Scientist: This site on the acyl carrier protein from Amycolatopsis mixes acidic and basic side chains with hydrophobic ones and exposed loop backbone. How does a nanobody satisfy such a surface when every polar group it covers has to give up water?

The target sequence is MSTTEEQVRTLLIEKLRVKPDALGADVTLEELSFDSLVLIELSLLLEKRFGIRLAEGELTGEHSIAGVAELVDGKEAAVR

The starting nanobody, numbered sequentially rather than by an antibody scheme, is EVQLVESGGGLVQAGGSLRLSCAASGFPFSDYPMYWYRQAPGKEREWVAAIYRSGRTVYADSVKGRFTISRDNSKNTVYLQMNSLKPEDTAVYYCNVSMFPGVGGELDYWGQGTQVTVSS

The two are predicted to dock like this:
Amino acid sequence: MSTTEEQVRTLLIEKLRVKPDALGADVTLEELSFDSLVLIELSLLLEKRFGIRLAEGELTGEHSIAGVAELVDGKEAAVR
Amino acid sequence: EVQLVESGGGLVQAGGSLRLSCAASGFPFSDYPMYWYRQAPGKEREWVAAIYRSGRTVYADSVKGRFTISRDNSKNTVYLQMNSLKPEDTAVYYCNVSMFPGVGGELDYWGQGTQVTVSS
Repeated sequence: MSTTEEQVRTLLIEKLRVKPDALGADVTLEELSFDSLVLIELSLLLEKRFGIRLAEGELTGEHSIAGVAELVDGKEAAVR
Repeated sequence: EVQLVESGGGLVQAGGSLRLSCAASGFPFSDYPMYWYRQAPGKEREWVAAIYRSGRTVYADSVKGRFTISRDNSKNTVYLQMNSLKPEDTAVYYCNVSMFPGVGGELDYWGQGTQVTVSS
């Protein structure tokens, strides 16, 4: 598990109150019943935590936790 | 009012099987993941299995290959088929749903639990 994936998991648990149990890397945000409002909240949290920008629609319910971490990693590399 | 009612527990010898049921009401059942937890005497409650709204399942390592979670959205019911039971599976088993993730909190609802006792 990458450091970014661990940080994303922590944001989900601590800020969005997702249950820590059953948070495998391949579970999707839609499977966790995230709606468009929660996706917006997560996008803002990711931008703040990682110093990145996410365009409308870049983060979707189809992303897994690992997929969110990959998105963040790609954005962090581009900011450098 | 959200209600979760577990049933199907009992006394069974090691190597045996039990099927637990959890009847759910008071919320849009098919929209949420459902969970099974268990708590042995003197121990913390631990996660056992989850089934997502998609029907995809995940299991704790200690039960993988022996337990199967399933759901029937037409009956608002989640099941836990427990095979190859061991004395260490002895616990009260709880059904759980967690709703409304987001800033401001989620709502956790728990059933009353059903006792499973596995004799050696």

Colleague: Every structure and binding effect here is a computed prediction, not a measurement. Initially, the binder's CDR2 faces target Glu31, while CDR3 and the framework flank target Lys19. Each step is compared with the parent, the best design so far.

Scientist: What does P33T do in CDR1?

Colleague: It is predicted to bind more tightly and becomes the parent. Binder Pro33 only grazes target Glu31 and Ser33, whereas threonine hydrogen-bonds to the Glu31 backbone. Gaining a donor, which proline lacks, probably helps.

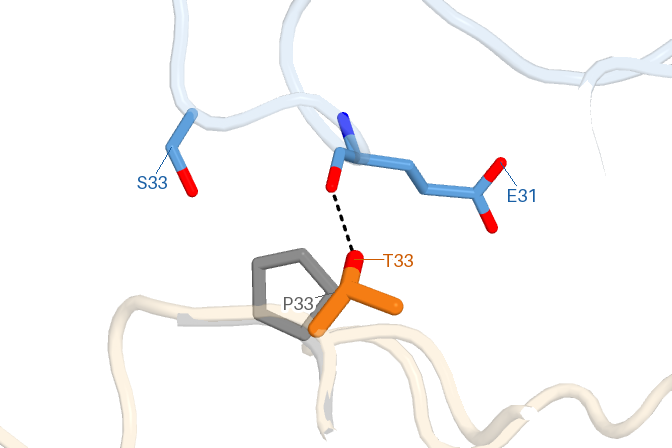
P33T beside target Glu31 and Ser33, with the old side chain gray, the new one orange and target residues blue. In every panel, a dashed line is a polar contact in that particular model; the text goes by what most predictions agree on, which may be fewer bonds.

Scientist: And R56L, in CDR2?

Colleague: That is predicted to bind more weakly, so the parent stays. Arg56 forms salt bridges with target Asp26 and Glu31, while leucine finds no lasting contact. The binder's new Thr33 hydrogen bond also disappears, so the cost may involve more than charge.

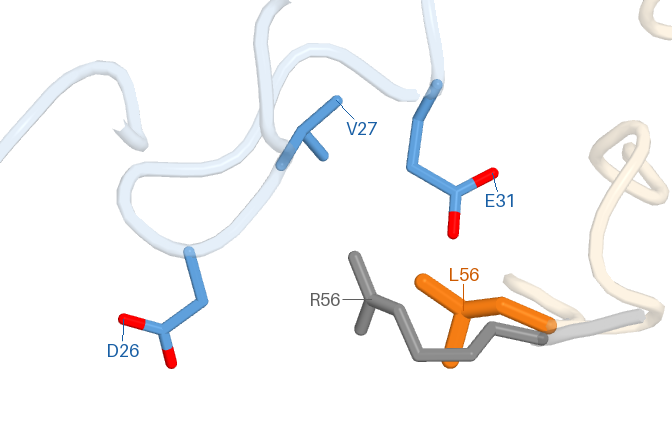
R56L with target Asp26, Val27 and Glu31.

Scientist: What about D31L+F100Y+P101L?

Colleague: Tighter binding is predicted, and all three carry forward. In CDR3, Phe100 has no stable contact, but Tyr100 lies against target Arg17, Val18, Leu32 and Phe34 and hydrogen-bonds to the Lys19 backbone. Leu31 keeps the aspartate's backbone bond to target Ser33, and Leu101 trades proline's packing against Phe34 for a brush with Val38. The tyrosine is a plausible contributor, but this step cannot apportion credit.

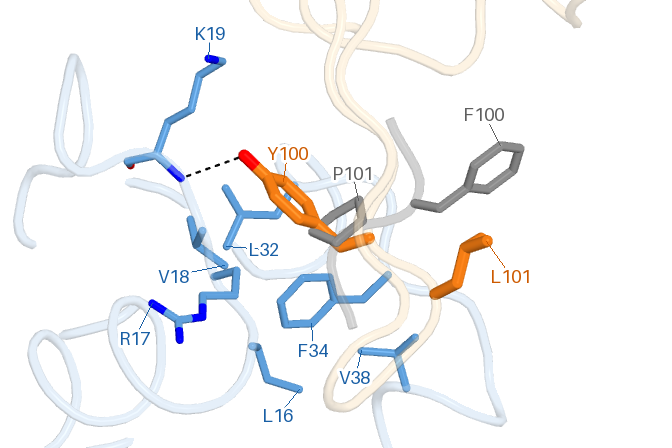
F100Y+P101L with target Arg17, Val18, Lys19, Leu32, Phe34 and Val38.

Scientist: How does R56L+E106V fare?

Colleague: The pair is predicted to bind more tightly, giving a new parent. Leu56 again gives up the salt bridges. In CDR3, Val106 rests against target Arg17 as the glutamate does, and binder Arg53 and Ser54 gain backbone hydrogen bonds to target Glu31. The contacts don't fully explain the gain. Since R56L alone hurts an earlier parent, its effect may depend on context.

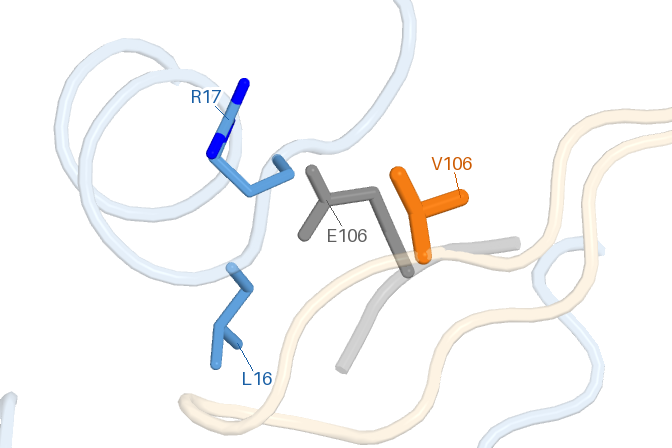
E106V with target Leu16 and Arg17.

Scientist: Take Y52S+S54N+S98G.

Colleague: It is predicted to bind far more weakly, with no reliable placement on the target. In the parent, Tyr52 hydrogen-bonds to the target's Ala22 backbone and covers Val27 and Glu31, while Ser54 bonds to Glu31 and Ser98 to Lys19. Disturbing them together may loosen both ends of the interface.

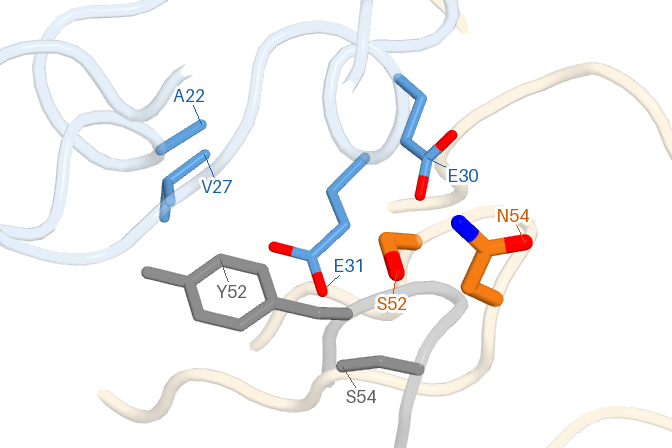
Y52S+S54N with target Ala22, Val27, Glu30 and Glu31.

Scientist: What happens with R53N+G102Q?

Colleague: Much weaker binding is predicted, without a dependable complex to inspect. The parent's Arg53 lies along target Glu30 and Glu31 and bonds to the Glu30 backbone, while Gly102 skims Lys15, Leu16, Val38 and Glu41. Asparagine may lack the reach, or glutamine may crowd the loop.

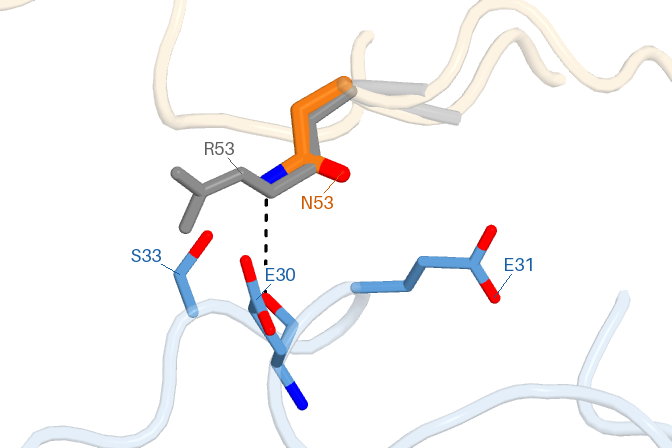
R53N with target Glu30, Glu31 and Ser33.

Scientist: And L31F+Y52I?

Colleague: This too is predicted to bind far more weakly, and its orientation is uncertain. Leu31 bonds to target Ser33 through backbone, which phenylalanine could in principle preserve. Isoleucine cannot supply the ring or hydroxyl that Tyr52 offers the target, making it my suspect, though neither mutation is isolated.

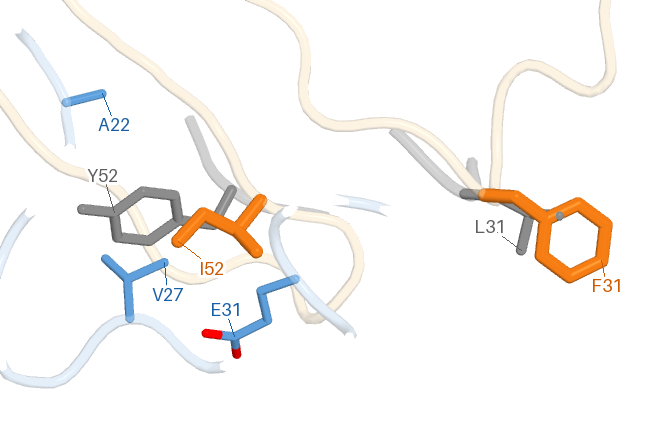
L31F+Y52I with target Ala22, Val27 and Glu31.

Scientist: What does Y100Q do alone?

Colleague: The mutant is predicted to bind much more weakly. Glutamine bonds to the target's Leu16 backbone and touches Leu16, Phe34 and Val38, but abandons tyrosine's contacts with Arg17, Val18, Leu32 and the Lys19 backbone. A flexible amide apparently cannot replace a broad ring tipped with a hydroxyl.

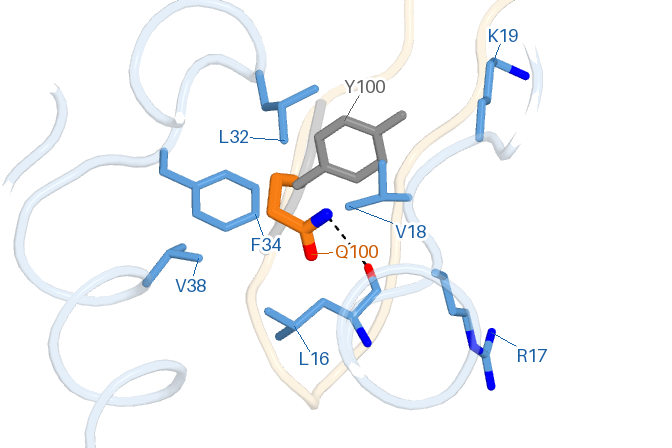
Y100Q with target Leu16, Arg17, Val18, Lys19, Leu32, Phe34 and Val38.

Scientist: How about Y35E+S54I+D108E?

Colleague: Predicted binding is far weaker. Binder Glu35 replaces tyrosine's packing against target Lys19 with a salt bridge, while position 108 switches its salt bridge from Lys19 to Arg17. Ile54 touches Glu31 without serine's hydrogen bonds. The binder shifts and loses CDR1 contacts with target Glu31 and Ser33, so new charge pairs seem not to compensate for a disturbed fit.

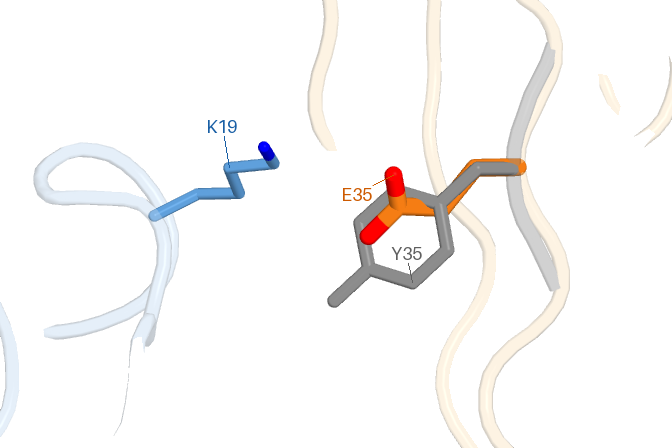
Y35E with target Lys19, the old binder superimposed on the new pose.

Scientist: Where does T33Y+S54N land?

Colleague: It is predicted to bind far more weakly than the parent. Tyr33 leans on target Glu31 and Leu32 but loses threonine's backbone hydrogen bond, and Asn54 scarcely reaches Glu31. Binder Asn96 and Ser98 also release Lys19. Small hydroxyl side chains may simply fit better here.

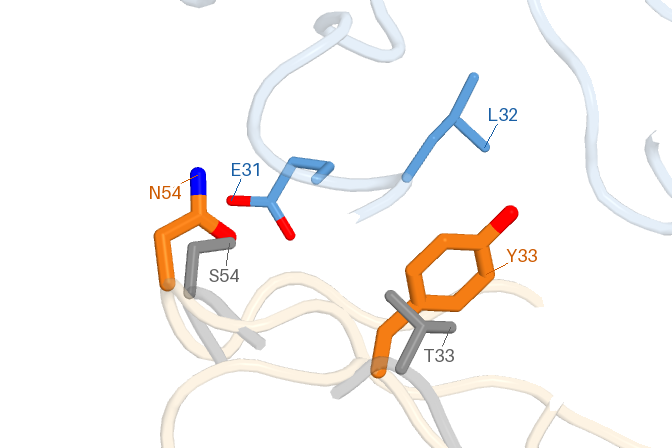
T33Y+S54N with target Glu31 and Leu32.

Scientist: And Y32F, in CDR1?

Colleague: Predicted binding is essentially unchanged, and the parent is kept. Either ring sits against target Ser33, suggesting this hydroxyl contributes little.

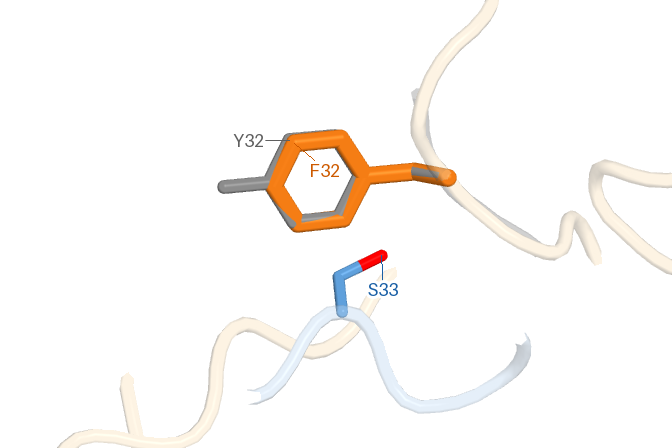
Y32F with target Ser33.

Scientist: What about Y35G?

Colleague: That is predicted to bind much more weakly. Glycine leaves target Lys19 without the tyrosine's packing. Binder Asn96 and Ser98 lose their hydrogen bonds to that lysine, and framework Tyr37 stops packing against Asp21. The ring probably holds the lysine where its polar partners can reach it.

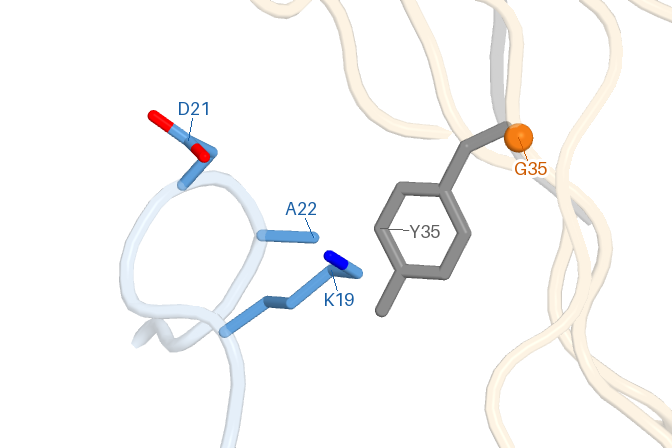
Y35G with target Lys19, Asp21 and Ala22.

Scientist: How does Y100R compare?

Colleague: Far weaker binding is predicted. Arginine bonds to the target's Leu16 backbone and touches Ser33 and Phe34, missing tyrosine's contacts with Arg17, Val18, Lys19 and Leu32. Several CDR1 contacts vanish too. As with glutamine, a flexible polar chain seems a poor fit for this partly hydrophobic patch.

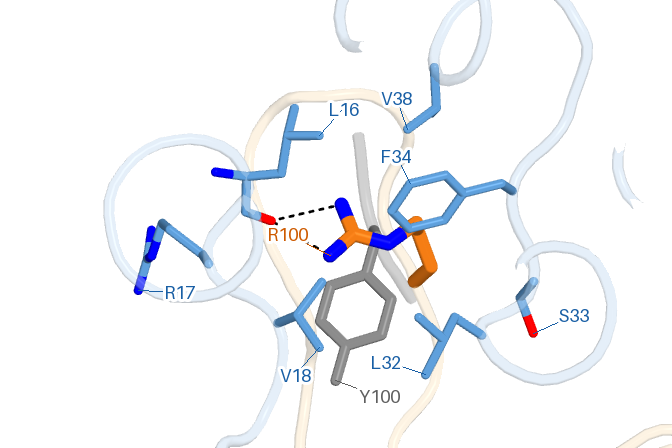
Y100R with target Leu16, Arg17, Val18, Leu32, Ser33 and Phe34.

Scientist: And Y35G+L101I?

Colleague: Together they are predicted to bind far more weakly. Ile101, like leucine, only brushes target Val38. Gly35 again leaves Lys19, as do binder Tyr37 and Asn96. Y35G alone suffices for a large loss, and a new backbone bond from binder Gly104 to target Lys15 does not rescue it.

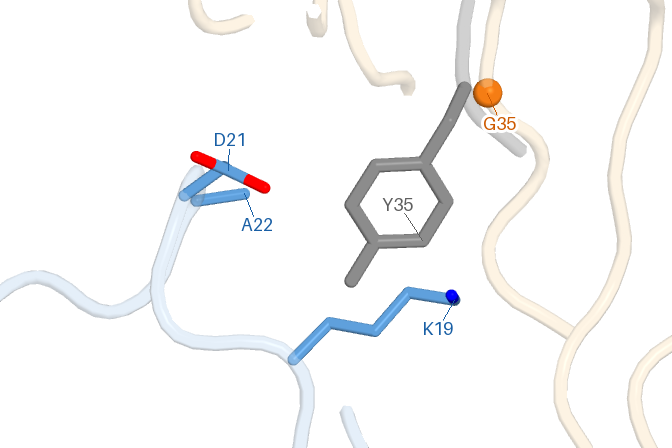
Y35G with target Lys19, Asp21 and Ala22.

Scientist: What comes of R53Y+Y100W+V106Y?

Colleague: The prediction is much weaker binding, with no trustworthy pose. The parent's Arg53 meets target Glu30 and Glu31, while Tyr100 and Val106 both touch Arg17. Larger rings might crowd that area, and tryptophan lacks the hydroxyl, but the cause remains unresolved.

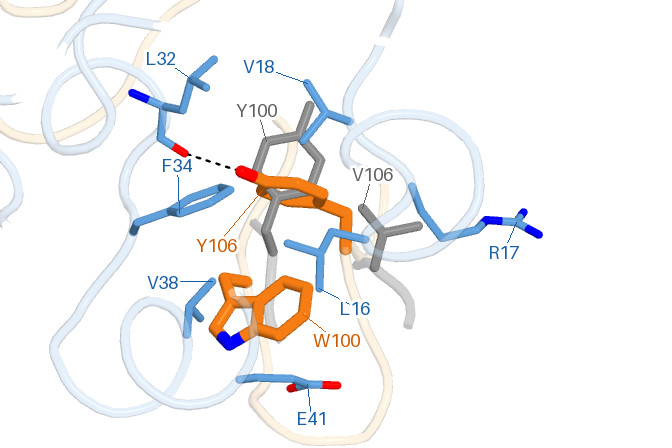
Y100W+V106Y with target Arg17, Val18, Leu32 and Phe34.

Scientist: Consider Y35M+G102T.

Colleague: It is predicted to bind far more weakly. Thr102 packs against target Leu37 and Val38, where glycine makes only glancing contact. Met35 touches Ala22 instead of Lys19, and binder Tyr37, Asn96 and Ser98 lose their hold on the lysine. That resembles Y35G, although threonine could share the blame.

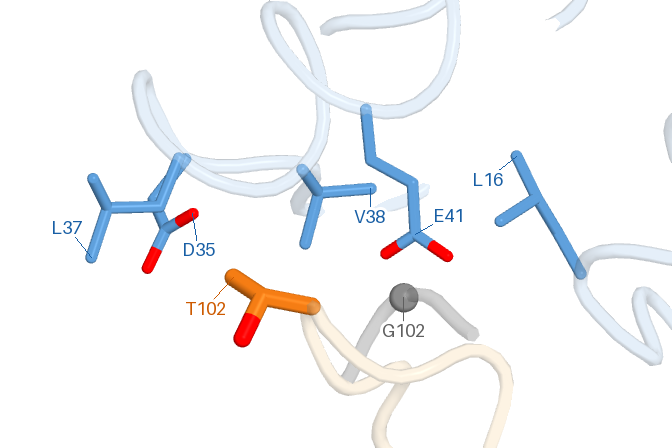
G102T with target Leu16, Asp35, Leu37, Val38 and Glu41.

Scientist: What about R53Q+S54F?

Colleague: Binding is predicted to be much weaker. Gln53 keeps the backbone-mediated bonds with target Glu30 and Glu31 but loses arginine's packing and charge. Phe54 covers both glutamates and retains its backbone bond, without serine's side-chain bond to Glu31. Covering acids with a nonpolar ring may be costly, though the contacts only partly explain so large a drop.

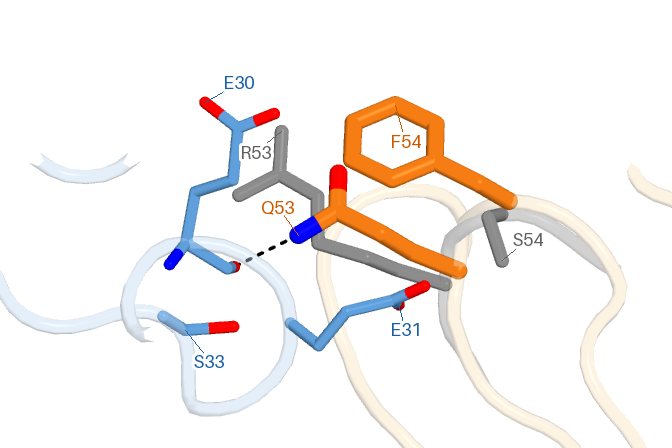
R53Q+S54F with target Glu30, Glu31 and Ser33.

Scientist: And R53K+Y100T+G102K?

Colleague: This combination is predicted to bind far more weakly. Lys53 merely grazes target Glu30, Glu31 and Ser33, and neither Thr100 nor Lys102 holds a contact. The binder shifts, shedding CDR1 contacts. Losing Tyr100 could account for much of this, judging by the single mutations there.

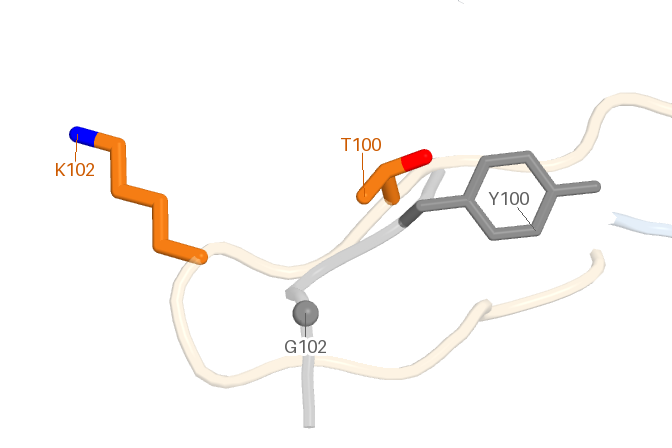
Y100T+G102K, with the old binder superimposed on the new pose and no target residue close enough to draw.

Scientist: Which design comes out best overall?

Colleague: The one carrying D31L+P33T+R56L+F100Y+P101L+E106V. It is predicted to bind far more tightly than the starting nanobody, with a confidently modelled interface.

Its sequence is EVQLVESGGGLVQAGGSLRLSCAASGFPFSLYTMYWYRQAPGKEREWVAAIYRSGLTVYADSVKGRFTISRDNSKNTVYLQMNSLKPEDTAVYYCNVSMYLGVGGVLDYWGQGTQVTVSS

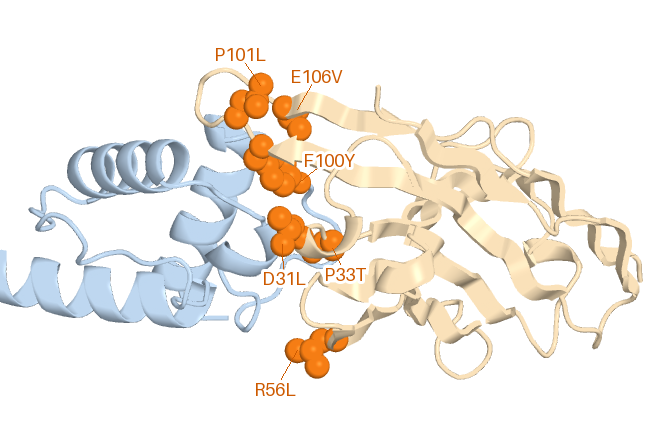
The whole final complex, with the target pale blue, the binder pale orange and side chains that differ from the start as orange spheres.

Scientist: So what does this target want from a binder?

Colleague: The predictions favor tyrosine at binder position 100, spanning target Arg17, Val18, Leu32 and Phe34 while bonding to the Lys19 backbone. They also favor Tyr35 against Lys19, with Tyr37 alongside and Asn96, Ser98 and Asp108 as the lysine's polar partners. Near target Glu31, they favor a small hydrogen-bonding Thr33. Tyr52, Arg53 and Ser54 look worth keeping there too, as does Gly102 in CDR3, though these change only in combinations.

Position 32 accepts either tyrosine or phenylalanine, and the Arg56 salt bridges are dispensable in the right context. The predictions argue against removing the rings at 35 and 100, or trading hydrogen bonds around target Glu31 for bulk, even when the replacement makes new contacts.